The target was a bacterial RNA-binding S4 domain-containing protein.

Target sequence: MVETSGPAIRLDKWLWHARFVKTRGLGADYAERGRVRLNGQPALKAHQNIRIGDVLTLGFGPKPRVVRVLGLGERRGPAPEAQMLYEDITPAG

Starting nanobody, numbered sequentially along the chain: QVQLQESGGGLVQPGGSLRLSCAASGTSFRILVMGWYRQAPGKERELVASITYTGRTLYAESVEGRFTISRDNVKNTLYLQMNSLKPEDTAMYYCRDMTYNSWGQGTQVTVSS

Predicted complex (target, then binder):
């Protein structure tokens, strides 16, 4: 029996939709360089599927960000729209 | 797949108020990020307000302070309270499930003297 996955999106596309990267290619590069964790594990490939509720750790700058996926996105929209695709849950002191 | 039905649009004078409703069915409303978009003639559809399932809200600058988004997770209904309406608020208003990308059919709001 082939299991049908629930709604999902490629990691590189989602990073682009959510405006964490300027291009999908950069998103793929960051994933392949180990700059992204999915649910606590290193993302192994740029086209890895992610789903609503997944937690991403993004090591794109001096401080990592932790975000929960809230929406898959339909497009790379303006920043306010993109911000609603996730919730920033980065631990704070 | 959620199904969305807007209501509450109409003709109103400048300075008036309307309350839009969006009834959701077909999936668990409680986990969705919901939003209101609008499209005026000759313009692109724009985000007006949105609300996450945790209650975090975001408003377009043009409506902040005048519009209030809210949700009722018991009735599976999204609301937009629109106060101090202006002619530039005239548009077709759409309810959107921003989590899985479903759209309603739209409800017209016309602000005219």
């Amino acid at each position: 029996m082939v299991e049908t996955s629930g709604p999902a999106i490629r990691l590189d596309k989602w990073l682009w939709h959510a405006r964490f990267v300027k291009t999908r290619g950069l998103g793929a590069d960051y994933a392949e360089r180990g700059r992204v964790r999915l649910n606590g594990q290193p993302a192994l490939k740029a086209h890895q599927n992610i789903r609503i509720g997944d937690v991403l750790t993004l090591g794109f700058g001096p401080k990592p960000r932790v975000v929960r996926v809230l929406g898959l996105g339909e497009r790379r929209g303006p920043a306010p729209e993109a911000q609603m695709l996730y919730e920033d849950i980065t631990p704070a002191g | 797949q959620v199904q969305l039905q807007e209501s509450g649009g109409g003709l109103v004078q400048p300075g008036g108020s309307l309350r839009l409703s969006c009834a959701a069915s077909g999936t668990s409303f409680r986990i969705l990020v919901m939003g209101w978009y609008r499209q005026a003639p000759g313009k692109e559809r724009e985000l007006v307000a949105s609300i996450t399932y945790t209650g975090r809200t975001l408003y377009a600058e043009s409506v902040e302070g005048r519009f209030t988004i809210s949700r009722d997770n018991v009735k599976n209904t999204l609301y937009l309270q629109m106060n101090s309406l202006k002619p530039e608020d005239t548009a077709m208003y759409y309810c959107r499930d921003m989590t899985y990308n479903s759209w309603g059919q739209g409800t017209q709001v016309t602000v005219s003297s």

All structures and binding outcomes described here came from computational prediction, and none was measured.

The first variant carried L58S in CDR2 and was predicted to improve binding. The leucine had packed against target P80 and M84, in a helical stretch, whereas the serine only grazed them. Losing hydrophobic contact is normally a cost, so the contacts did not explain the gain, although the branched leucine may have been an awkward fit. This variant became the parent sequence, the design on which further edits were made and against which they were compared.

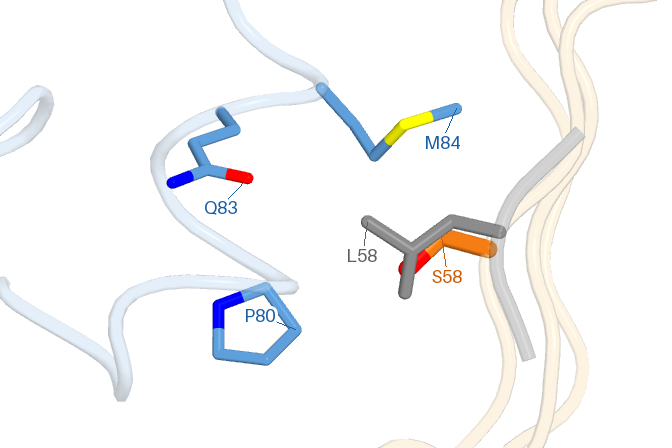
L58S beside target P80, Q83 and M84, with the old side chain in gray, the new one in orange and target residues in blue. Each close-up shows one of several predicted models, with close polar atoms joined by dashes; the text goes by what most predictions agree on, which may be fewer bonds.

S50W, also in CDR2, was predicted to impair binding severely. The small serine had rested against target M84, and with tryptophan in its place no reliable complex could be modelled. The large indole ring probably found too little room beside the methionine. The edit was discarded.

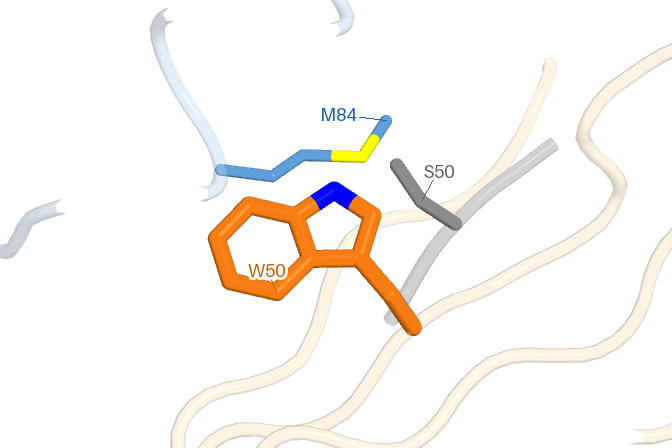
S50W beside target M84.

A large loss of binding was predicted for T99M in CDR3. The threonine had packed on target I52 and formed hydrogen bonds to the backbone of target L70 and L72, the latter through its own main chain. Methionine lay against target I52 and L70 but made neither bond. Elsewhere, binder Y53 gained a hydrogen bond to target E87, while binder R56 lost its salt bridge to that residue and binder N101 its bond to target G73. Greasy contact apparently could not replace the polar anchoring of CDR3, and T99 was kept.

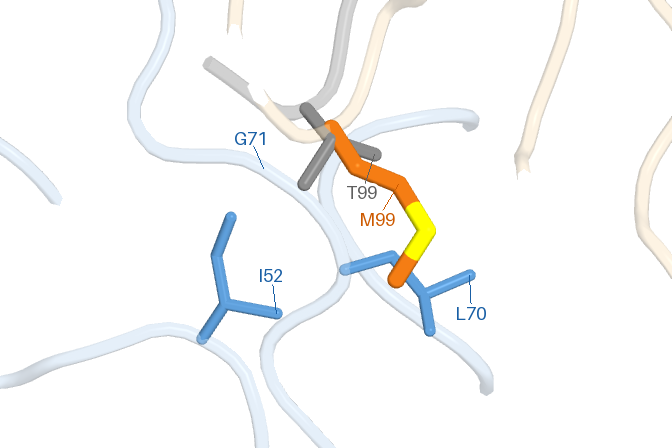
T99M among target I52, L70 and G71.

N101G, further along CDR3, was predicted to impair binding. The asparagine had hydrogen bonded to the backbone of target G73 and lain against G73 and E74; glycine, with no side chain, scarcely reached E74. The binder framework also suffered, as Y37 lost its hydrogen bond and packing with target E81, and W103 its bond to target E74. This suggested that the asparagine helped to seat the neighbouring framework, and it was retained.

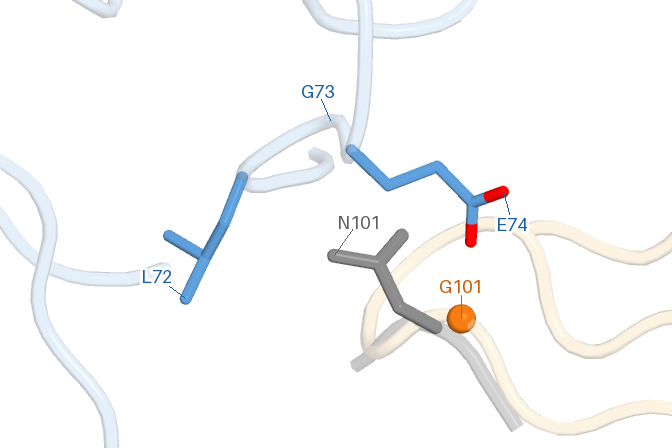
N101G beside target L72, G73 and E74.

Together, the CDR2 edits S50F and T52P were predicted to impair binding greatly. Both original residues had contacted target M84 in the parent sequence, and the variant could not be placed on the target with confidence. Phenylalanine may have crowded the site as tryptophan seemed to, and proline may have distorted the start of the loop, but their effects could not be separated. Neither edit was kept.

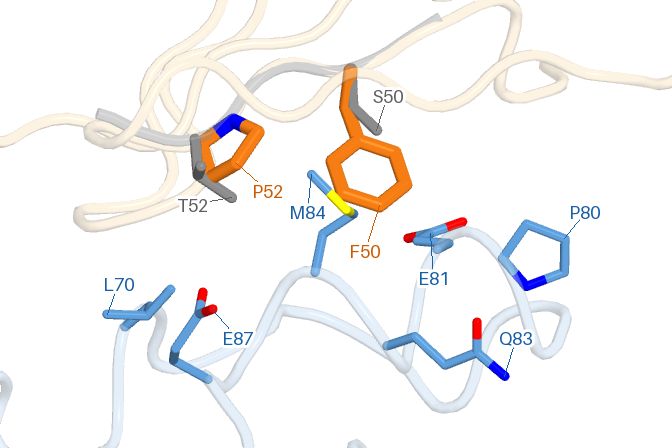
S50F and T52P laid onto the earlier design's pose, with target L70, P80, E81, Q83, M84 and E87.

For N101L, the prediction was impaired binding. Leucine is close to asparagine in size and still packed on target E74, but it had no amide to offer the backbone of target G73. Binder Y37 again came away from target E81, and binder R96 lost its salt bridge to the same glutamate. Read alongside the glycine variant, this implied that the position needed hydrogen bonding as well as volume. The parent sequence was unchanged.

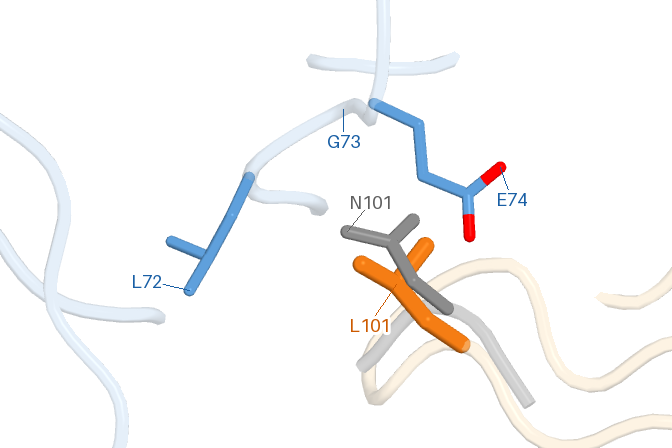
N101L beside target L72, G73 and E74.

F29Y in CDR1 was predicted to improve binding. The phenylalanine had made no lasting contact, whereas tyrosine packed on S5 and G6 near the target's N-terminus and hydrogen bonded to the backbone of S5. Binder L32 also settled onto target I52 and L70, although binder Y37 and M98 lost their packing on target E81 and M84, respectively. The added hydroxyl may have suited this polar, probably exposed edge of the interface. The edit entered the parent sequence.

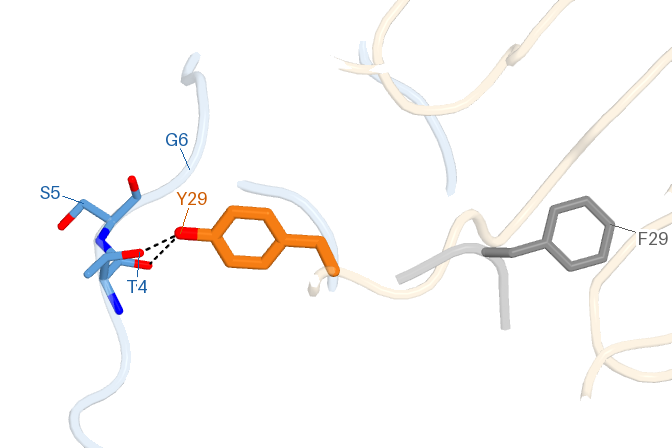
F29Y near target T4, S5 and G6, with the old binder laid onto the new pose.

Changing the same residue again, Y29L, was predicted to impair binding. Leucine made no persistent contact with the target, and the surrounding changes were reversed: binder L32 left target I52 and L70, while binder Y37 and M98 regained their packing. Like phenylalanine, leucine is purely hydrophobic, which seemed a poor match for this position. Tyrosine was retained.

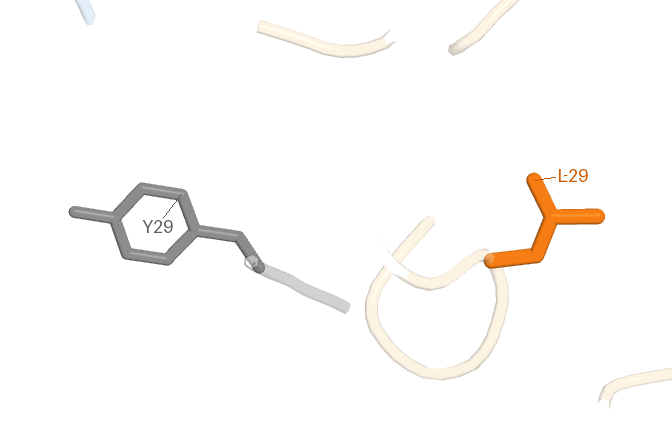
Y29L with the old binder laid onto the new pose and no target residue close enough to be drawn.

The CDR3 edit Y100K was also predicted to impair binding. The tyrosine ring had lain against target P7 and I52, but lysine only brushed P7. Binder S58 gained contact with target M84; however, binder L32 lost target I52, T99 lost its main-chain bond to target L72, and N101 no longer packed on target G73. A flexible, charged side chain was probably a poor substitute for a broad ring on this nonpolar patch, and the edit was dropped.

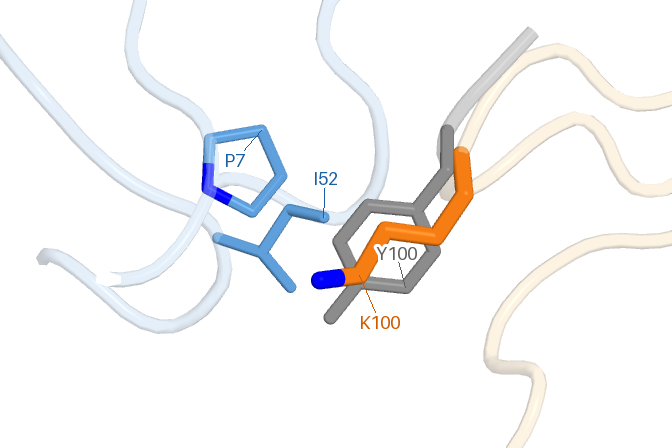
Y100K beside target P7 and I52.

Y29E left predicted binding essentially unchanged. Glutamate kept none of the tyrosine's contacts with target S5 and G6. Binder Y37 and S58 gained packing on target E81 and M84, respectively, while CDR3 loosened at target I52, L72 and G73. The tyrosine's hydrogen bond was therefore not essential. The contacts did not account for the tie, but polarity may have mattered here, since tyrosine and glutamate both outperformed leucine. With no gain, Y29 stayed.

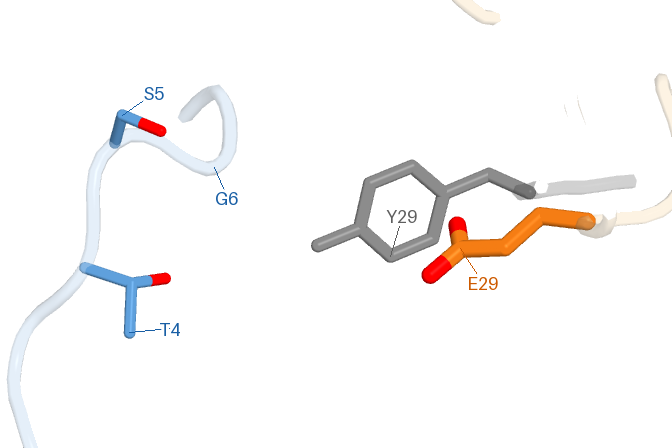
Y29E near target T4, S5 and G6.

Improved binding was predicted for the pairing of S28I in CDR1 with I51V in CDR2. Position 28 had no stable target contact before or after, and position 51 remained at the fringe of target M84. The contacts offered no explanation; an indirect effect on loop shape was possible, but could not be assigned to either edit. Both were carried into the parent sequence.

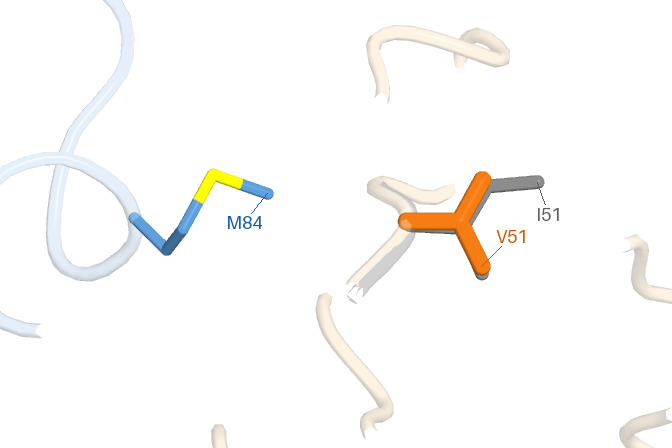
I51V near target M84.

Y100T was predicted to impair binding. The short threonine no longer made steady contact with target P7 or I52, and binder Y29 lost its packing on target G6. Since a long charged residue and a small neutral one had both fallen short, the patch appeared to favor the wide surface of an aromatic ring. Y100 was kept.

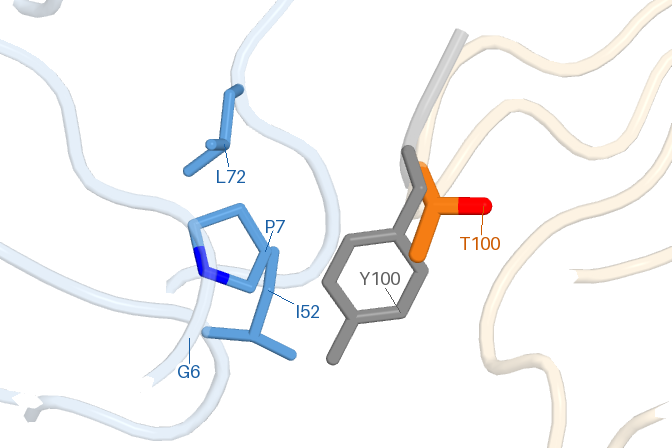
Y100T with target G6, P7, I52 and L72.

Little change in binding was predicted for T52A in CDR2. The threonine had packed on target L70 in this parent sequence, and alanine made only glancing contact with target L70 and M84. Neither the hydroxyl nor that packing seemed to contribute much, in contrast to the threonine at binder position 99. The edit was not adopted.

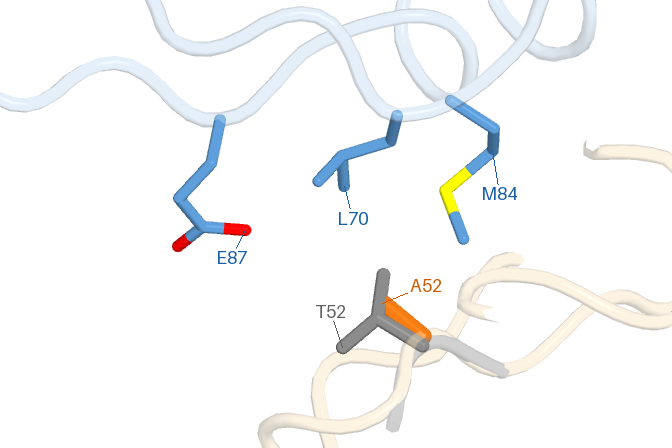
T52A with target L70, M84 and E87.

The combination of T52I and S58P in CDR2 was predicted to improve binding. The new isoleucine packed on target M84, where threonine had contacted target L70, and proline maintained the contact that serine had by then formed with M84. Binder Y53 gained hydrogen bonds to target R68 and E87, and binder L32 reached target M1. In exchange, binder R56 gave up its salt bridge to target E87 and its bond to the backbone of target Y86. A more hydrophobic, more rigid surround for M84 was a plausible cause, though neither edit was tested alone. Both joined the parent sequence.

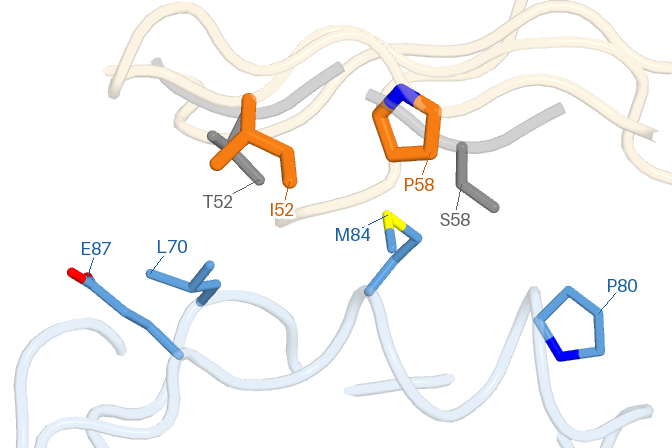
T52I and S58P with target L70, P80, M84 and E87.

R30S in CDR1 made no appreciable difference to predicted binding. The arginine had only skimmed target M1, and serine had no regular contact at all. The position appeared too peripheral for its length or charge to matter, and the parent sequence kept R30.

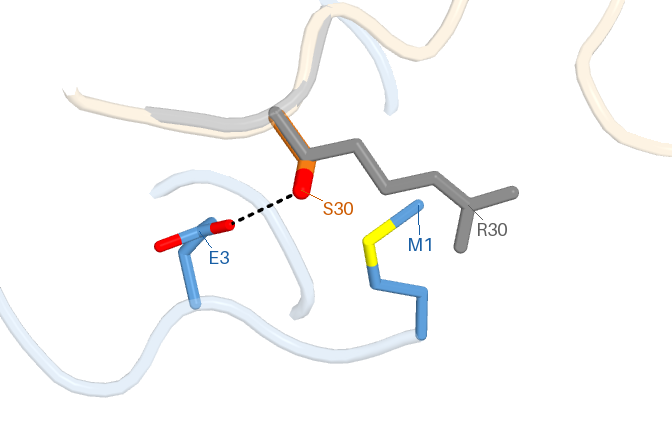
R30S near target M1 and E3.

S50N was predicted to impair binding. Asparagine packed on target M84 just as serine had, and the only contact lost was between binder L32 and target M1. The contacts thus explained little, but a larger polar group pressed against methionine could be costly to bury. This agreed with the tight space inferred from tryptophan, and serine was retained.

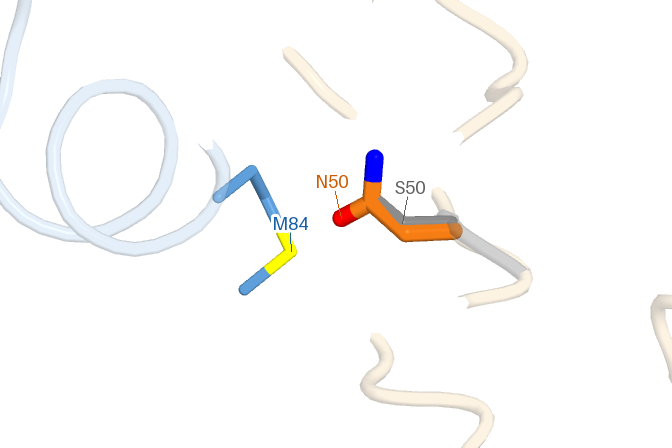
S50N beside target M84.

With L32V in CDR1, predicted binding was about the same. Leucine had spanned target M1, I52 and L70, while the shorter valine kept only L70. The longer reach was apparently dispensable, perhaps because a hydrophobic side chain still covered L70. The edit was not carried forward.

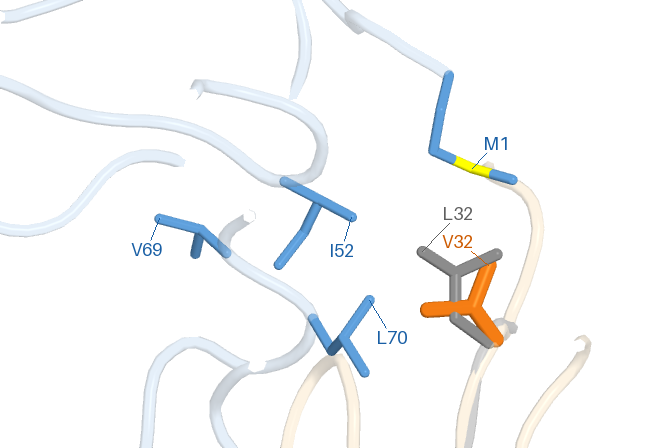
L32V with target M1, I52, V69 and L70.

The CDR3 edits T99P and Y100Q were together predicted to impair binding severely. The original pair had bonded to the backbone of target L70 and L72 and covered target P7 and I52; the variant yielded no dependable binding pose. Proline lacks both a hydroxyl and a backbone NH, and glutamine has no ring, so either could have undermined the loop's hold. Both were discarded.

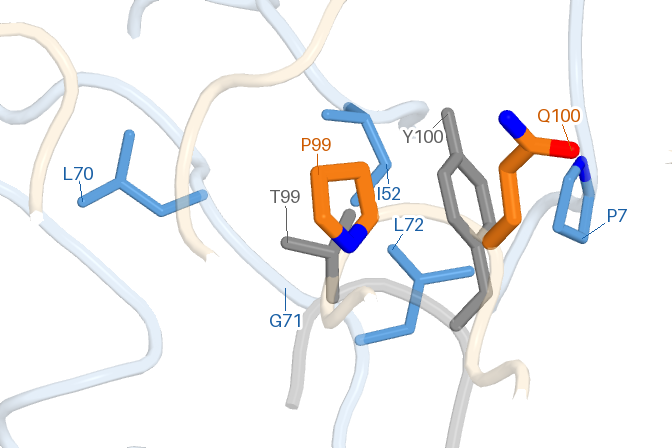
T99P and Y100Q with target P7, I52, L70, G71 and L72.

V33W in CDR1, combined with N101H in CDR3, was likewise predicted to cause a large loss of binding. Valine had fitted against target L70 and M84, and asparagine had bonded to the backbone of target G73, but the variant had no well-defined position on the target. Tryptophan may have overfilled the valine's space, and histidine may have missed the asparagine's bonding geometry. Their contributions remained unresolved, and neither was kept.

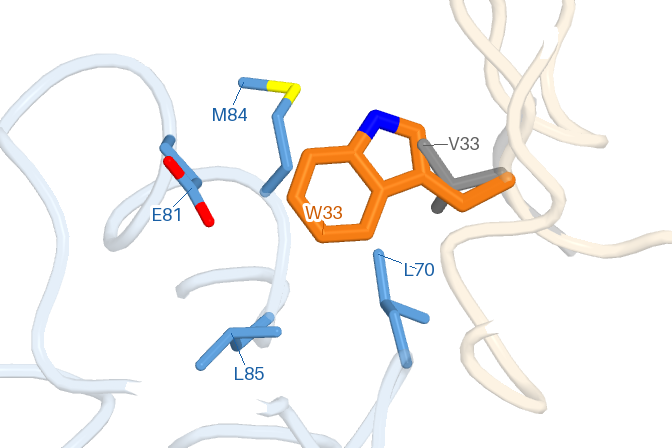
V33W laid onto the earlier design's pose, with target L70, E81, M84 and L85.

The best design overall was the parent sequence established by T52I and S58P. It differed from the starting nanobody by S28I, F29Y, I51V, T52I and L58P, had a confidently modelled interface, and was predicted to bind far better than the start.

Final sequence: QVQLQESGGGLVQPGGSLRLSCAASGTIYRILVMGWYRQAPGKERELVASVIYTGRTPYAESVEGRFTISRDNVKNTLYLQMNSLKPEDTAMYYCRDMTYNSWGQGTQVTVSS

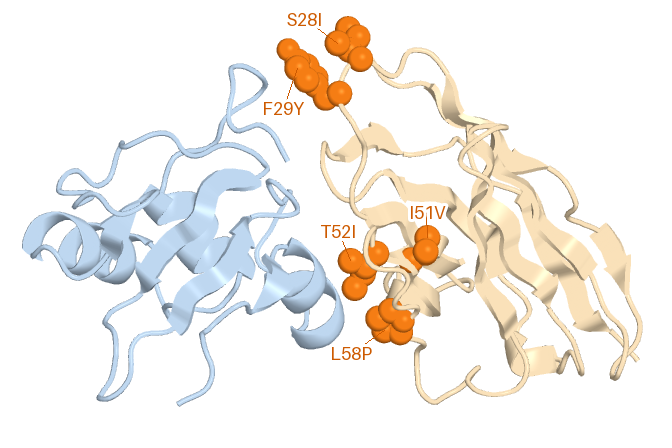
The final complex, with the target in pale blue, the binder in pale orange and side chains differing from the start as orange spheres.

Taken together, the predictions favored a binder that enclosed target M84 and L70 with modestly sized side chains. Binder V33, S50, I52, P58 and M98 surrounded the methionine, while L32, V33 and Y53 covered the leucine, with Y53 also hydrogen bonding to target R68 and E87. Position 50 did best as a small serine, and every variant with an aromatic ring introduced at 33 or 50 fared much worse, though only S50W was tested alone.

Along the target loop from L70 to E74, the predictions favored precise hydrogen bonding from CDR3: threonine at 99 and asparagine at 101 to engage the target backbone, and an aromatic ring at 100 to cover target P7 and I52. The acidic target residues E74 and E81 were met by salt bridges from binder R96, supported by framework Y37, L47 and W103, although these binder positions were never varied. At the edge, binder position 29 favored tyrosine, which finally lay on target G6 and P7, or the polar glutamate, while positions 30 and 32 tolerated shorter residues. The changes most clearly disfavored were adding bulk around target M84, removing the ring at binder position 100, and trading the hydrogen bonds of CDR3 for hydrophobic contact.